# Substitutions in a minibinder against a GFA family protein

The target is a GFA family protein from Alphaproteobacteria.

Target sequence: MKLPQTGGCQCGAIRYEITEEPQLVYTCHCTDCQRLTSSAFSLGIVVPERAFRLSGVEPRPLQRIADSGRANIRLVCPHCGSWICGMPRDGMHRVRAGTLDNTSWLRPTRHIWTRSKQAWVTLPEGDEVFEAQPPV

Starting binder sequence: MRVEVYTEEDPELIERKLERFAEKLGLTNAVVQDVGGRYWLNIVRIKDGKEEGYYLVFKTLDELLEALNNPSPEVYKKAKPMEVIR

All structures and effects on binding described here are computed predictions, not laboratory measurements.

Round 1. Changing binder Glu4 to Ile is expected to give a far weaker binder, so the starting sequence remains the working design. Glu4, in the first strand, lies against target Arg70 and hydrogen-bonds to the backbone of target Ala71. An isoleucine side chain cannot make that bond, which may explain the loss, but the variant cannot be placed reliably on the target.

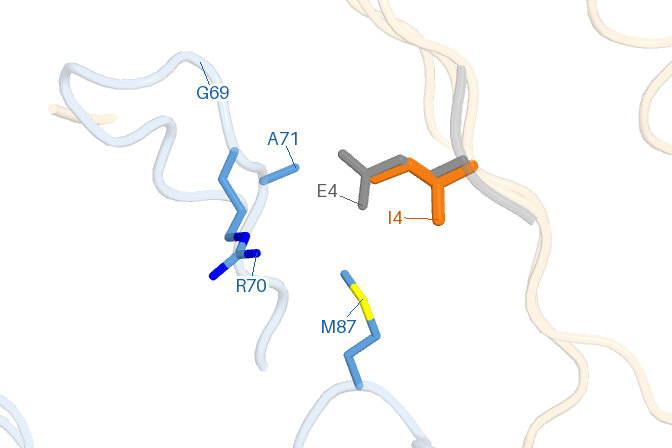
Binder Glu4 (old side chain, gray) to Ile (new, orange), with target Gly69, Arg70, Ala71 and Met87 in blue. Here and below, any dashes link polar atoms that lie close in one sampled model; the text counts only contacts that most of the models share.

Round 2. With Arg2 to Tyr and Ile85 to Gly, the binder's predicted strength is about the same, and neither substitution is kept. In the first strand, Tyr2 shifts a hydrogen bond from the backbone of target Gly69 to that of Ser68 and leaves Arg70. In the binder's tail, Gly85 gives up contact with target Arg64 but retains backbone hydrogen bonds to Gln63 and Ile65.

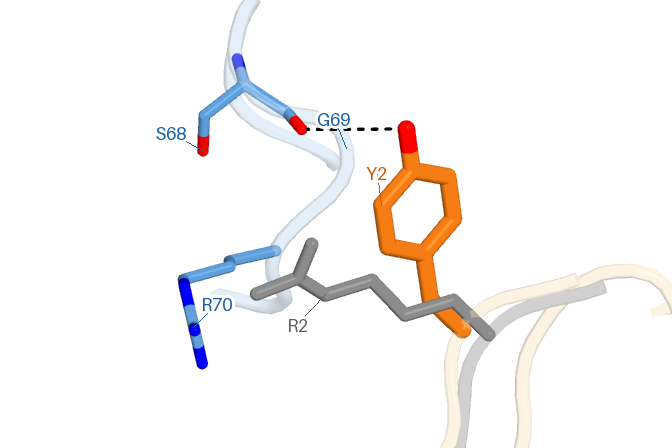
Binder Arg2 to Tyr, beside target Ser68, Gly69 and Arg70.

Round 3. Trp40 to Phe, in the binder's third strand, is expected to make a stronger binder and enters the working design. Either ring rests on target Pro59 and Leu75. Elsewhere, binder Tyr55 gains contact with target Arg60, while binder Ile85 loses target Arg64. The smaller ring may let the neighboring strands settle more comfortably against the target.

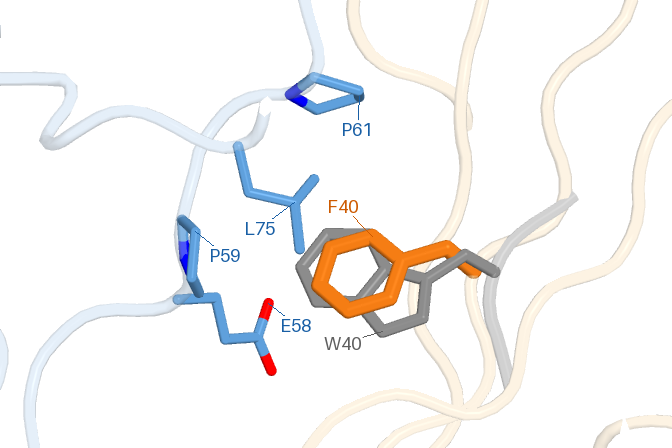
Binder Trp40 to Phe, with target Glu58, Pro59, Pro61 and Leu75.

Round 4. Binder Glu9 to Gln leaves expected binding essentially unchanged and is set aside. This loop position has no consistent partner as glutamate and only grazes target Glu49 as glutamine, so its charge seems to matter little.

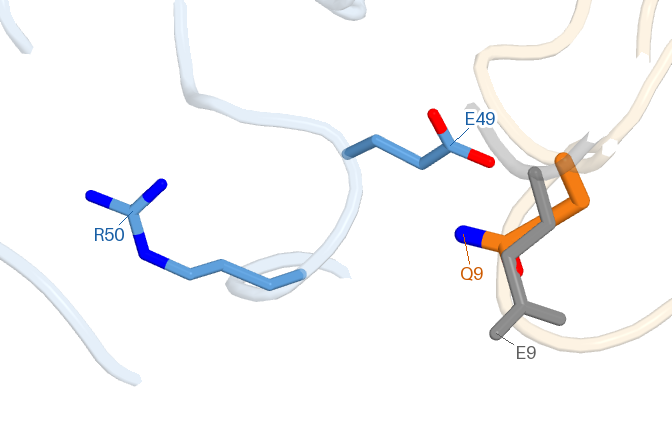
Binder Glu9 to Gln, with target Glu49 and Arg50.

Round 5. A stronger binder is expected from Gln33 to Met, in the binder's second strand, and the substitution is carried forward. Glutamine touches target Ile73 and Pro88; methionine keeps both and adds Leu75 and Met87. Binder Phe40 also reaches target Pro61. A hydrophobic side chain probably suits this nonpolar patch better than an amide, which is costly to remove from water.

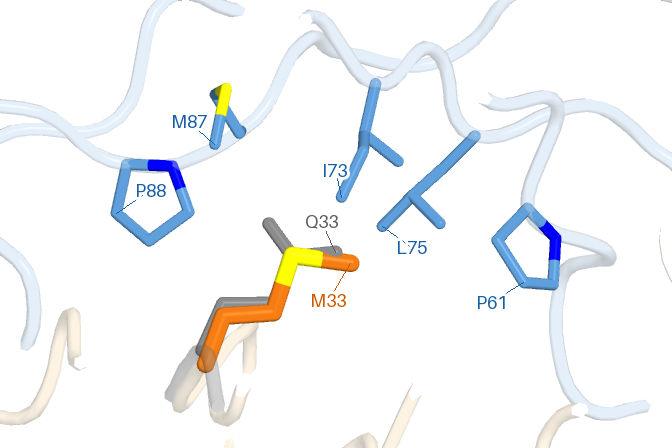
Binder Gln33 to Met, among target Ile73, Leu75, Met87 and Pro88.

Round 6. The binder carrying Gly36 to Trp and Ile85 to Asp is expected to be weaker, and the pair is dropped. In its loop, Trp36 lies against target Leu54, Glu58 and Pro59 but lacks glycine's backbone hydrogen bond with Leu54, and binder Val35 loses target Phe52. Binder Asp85 keeps its backbone bonds and touches target Arg64. Bulk at position 36 may distort the loop, though neither substitution is tested alone.

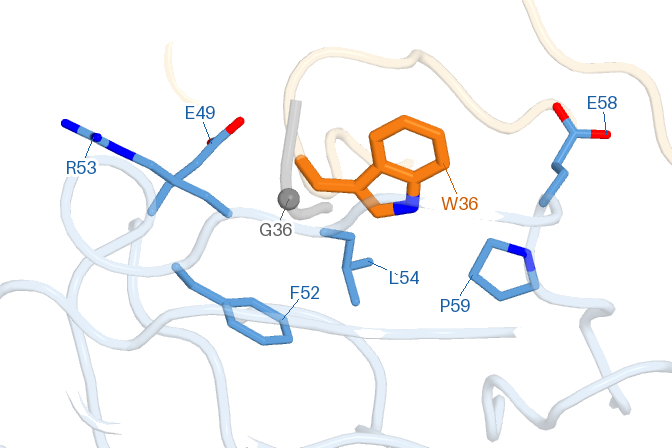
Binder Gly36 to Trp, with target Phe52, Leu54, Glu58 and Pro59.

Round 7. Binder Arg2 to Lys with Asn42 to Leu is expected to bind comparably, so the working design stands. Lys2 still touches target Gly69 and Arg70, without arginine's hydrogen bonds or its close approach to Arg70's positive charge. In the binder's third strand, Leu42 trades a hydrogen bond to target Gln63 for contact with Ile73. Gains and losses may offset each other.

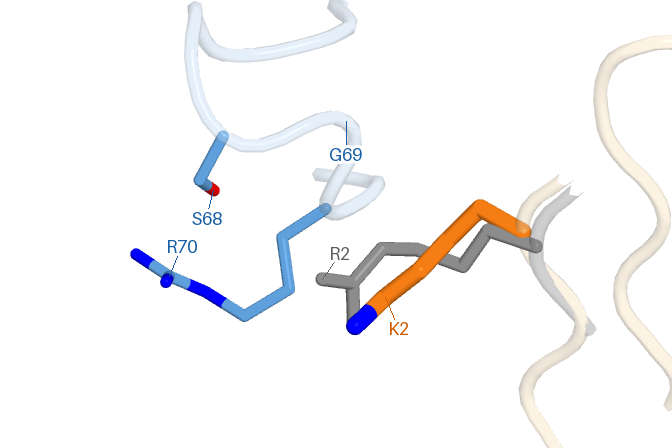
Binder Arg2 to Lys, near target Ser68, Gly69 and Arg70.

Round 8. Glu83 to Pro, in the binder's tail, makes little difference to predicted binding and is not adopted. Proline replaces the salt bridge to target Arg60 with packing against Arg60 and Leu62, while the backbone hydrogen bond to target Gln63 survives. Either the packing compensates or the salt bridge contributes little.

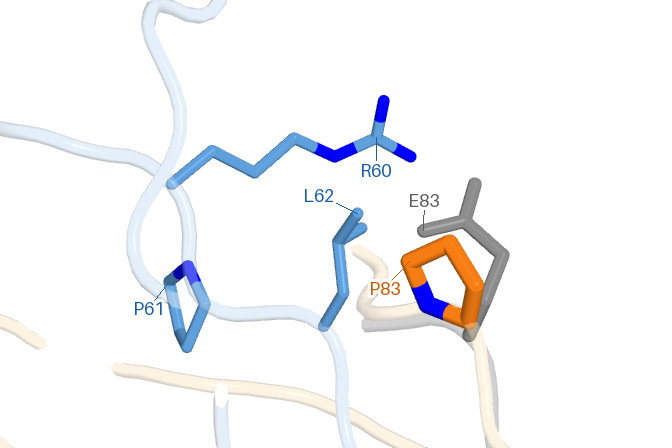
Binder Glu83 to Pro, with target Arg60, Pro61 and Leu62.

Round 9. Pairing binder Asn29 to Leu with Glu83 to Asn gives similar expected strength, and neither is retained. Leu29, in the second strand, stays against target Ile65 but cannot hydrogen-bond to Gln63. Binder Asn83 loses both the salt bridge and the backbone bond, merely brushing target Gln63. The contacts do not explain why these losses cost so little.

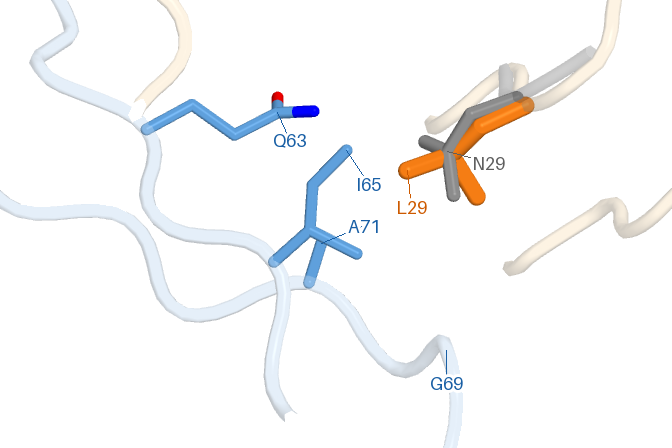
Binder Asn29 to Leu, beside target Gln63 and Ile65.

Round 10. Arg86 to Gly, at the binder's C terminus, is expected to yield a weaker binder, so arginine stays. Arg86 leans on target Ile65, whereas glycine only skims Arg64 and Ile65. Binder Val84 also loses its hold on Ile65, suggesting that a flexible terminus without a side chain loosens the tail.

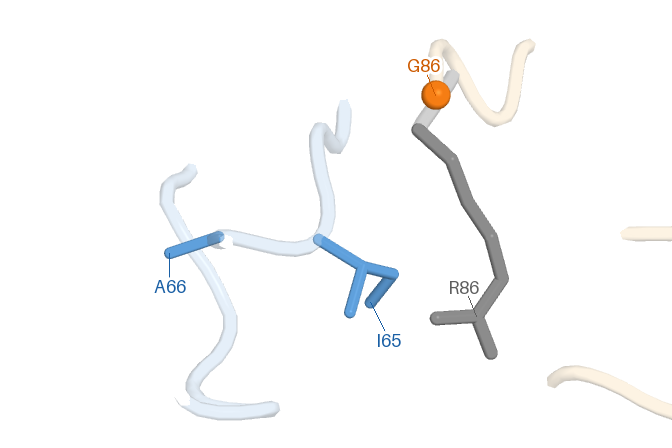
Binder Arg86 to Gly, with target Ile65 and Ala66.

Round 11. Together, binder Tyr6 to Trp and Gly36 to Glu are expected to weaken binding, and both are discarded. In the first strand, Trp6 keeps target Pro88 but exchanges Met87 for Arg89 and Asp90. Binder Glu36 touches target Arg53 and Leu54. As in round 6, the backbone bond to Leu54 disappears and binder Val35 parts from target Phe52. The repetition points to a need for glycine, although Trp6 may share the blame.

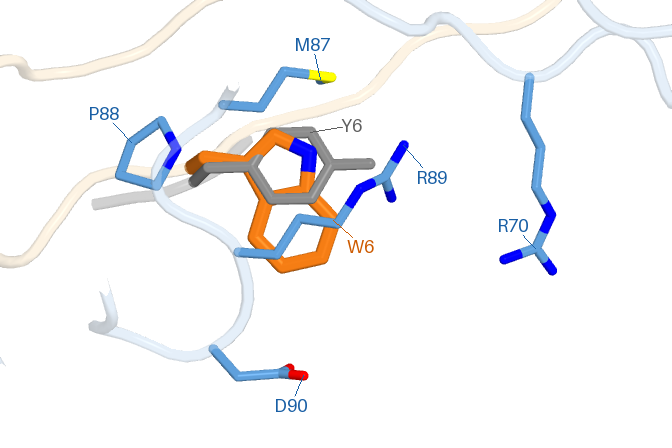
Binder Tyr6 to Trp, near target Met87, Pro88, Arg89 and Asp90.

Round 12. Binder Glu83 to Lys is expected to bind about as well as the working design, which is left as it is. The backbone bond to target Gln63 persists, and the salt bridge to target Arg60 goes. Since even charge reversal is tolerated, that bridge appears dispensable.

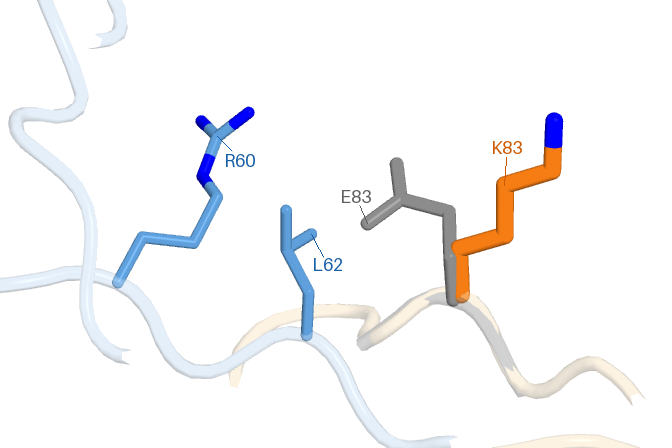
Binder Glu83 to Lys, with target Arg60 and Leu62.

Round 13. Changing binder Met33 to Tyr brings no appreciable predicted change, and methionine remains. Tyrosine covers target Ile73, Leu75 and Pro88 but misses Met87. Both residues reach Leu75, which glutamine does not, so covering that part of the patch may be what counts.

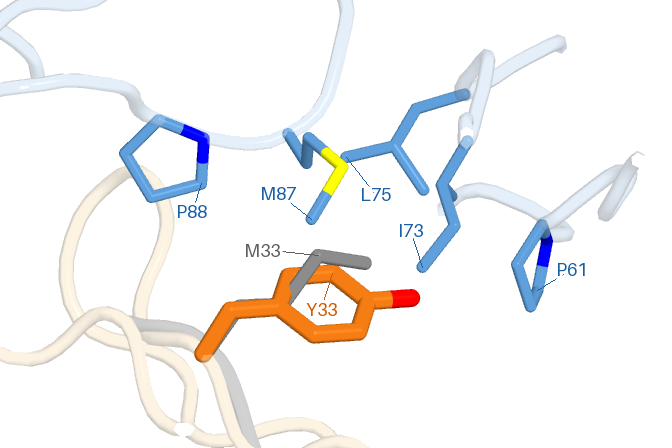
Binder Met33 to Tyr, among target Ile73, Leu75, Met87 and Pro88.

Round 14. The binder carrying Asp34 to Glu and Ile85 to Gln is expected to be stronger and becomes the working design. In the second strand, the longer Glu34 rests against target Glu49 despite their like charges. The backbones of binder Gly36 and Gly37 gain hydrogen bonds to Glu49, and the charge of binder Glu8 no longer crowds it. Binder Gln85 keeps the same backbone bonds as isoleucine. The rearrangement around Glu49 is a plausible cause, but neither substitution can be credited alone.

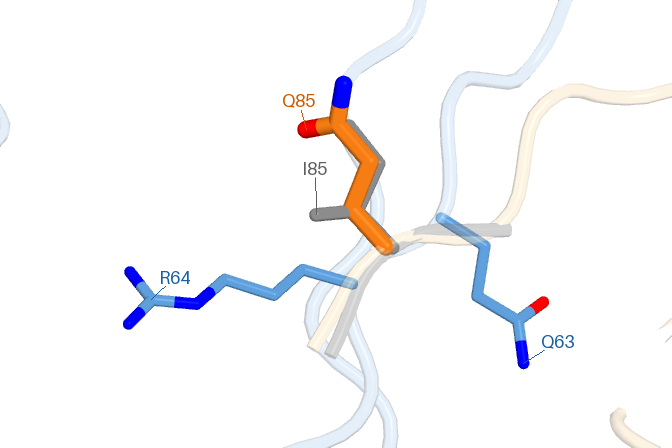
Binder Ile85 to Gln, beside target Gln63 and Arg64.

Round 15. A weaker binder is expected from Glu8 to Lys, in a binder loop, so glutamate is retained. Both side chains touch target Glu49, and opposite charges might seem the better match. Yet no salt bridge forms, and Glu49 loses its contact with binder Glu34 and its bonds to binder Gly36 and Gly37. Lysine apparently upsets that network.

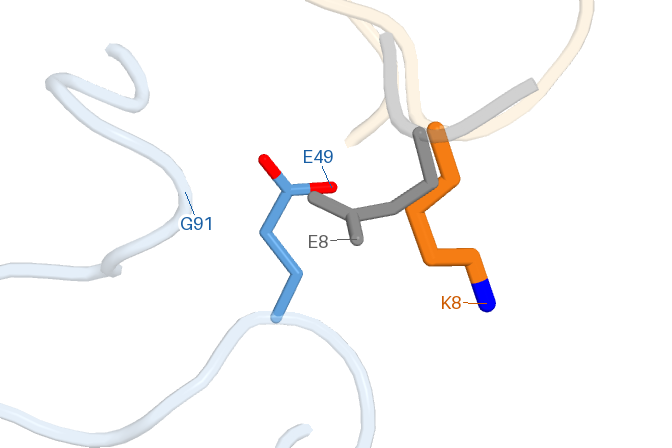
Binder Glu8 to Lys, with target Glu49 and Gly91.

Round 16. Val31 to Leu, in the binder's second strand, leaves predicted strength roughly level and is not kept. Either side chain meets target Ile73. The larger one finds no new partner, and binder Asn29 slips off target Ile65.

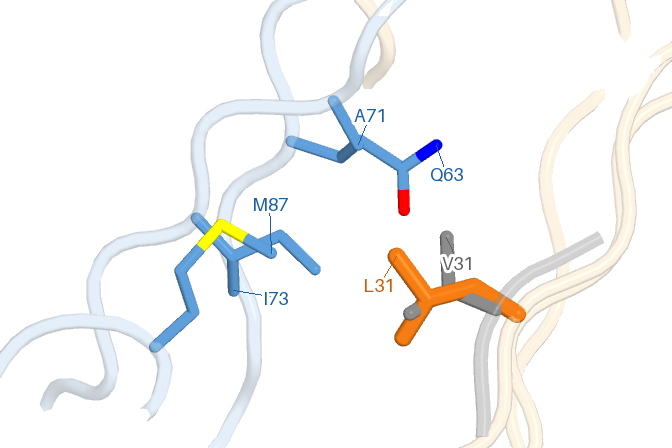
Binder Val31 to Leu, near target Gln63, Ala71, Ile73 and Met87.

The best design overall combines Gln33 to Met, Asp34 to Glu, Trp40 to Phe and Ile85 to Gln. It is expected to be a far stronger binder than the start, and its interface is predicted with confidence.

Final binder sequence: MRVEVYTEEDPELIERKLERFAEKLGLTNAVVMEVGGRYFLNIVRIKDGKEEGYYLVFKTLDELLEALNNPSPEVYKKAKPMEVQR

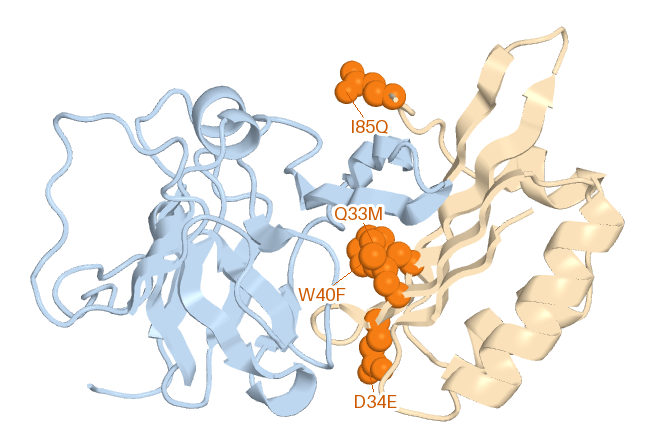
The whole final complex, with the target pale blue, the binder pale orange and side chains that differ from the start as orange spheres.

Against this target, the predictions favor a hydrophobic center on the binder: Met or Tyr at 33 over target Ile73, Leu75 and Pro88, Val or Leu at 31, and Phe rather than Trp at 40. Around it, they favor binder Glu4 bonded to the backbone of target Ala71, and binder Glu8 with Glu34 (tested only alongside Gln85), where the Gly36 and Gly37 backbones can engage target Glu49. The binder's tail pairs with target Gln63 and Ile65 through its backbone and tolerates varied side chains at 83, and probably at 85, but does better with Arg than Gly at 86. The predictions disfavor Ile at binder position 4, Lys at 8 and, on the evidence of paired substitutions only, replacing Gly36.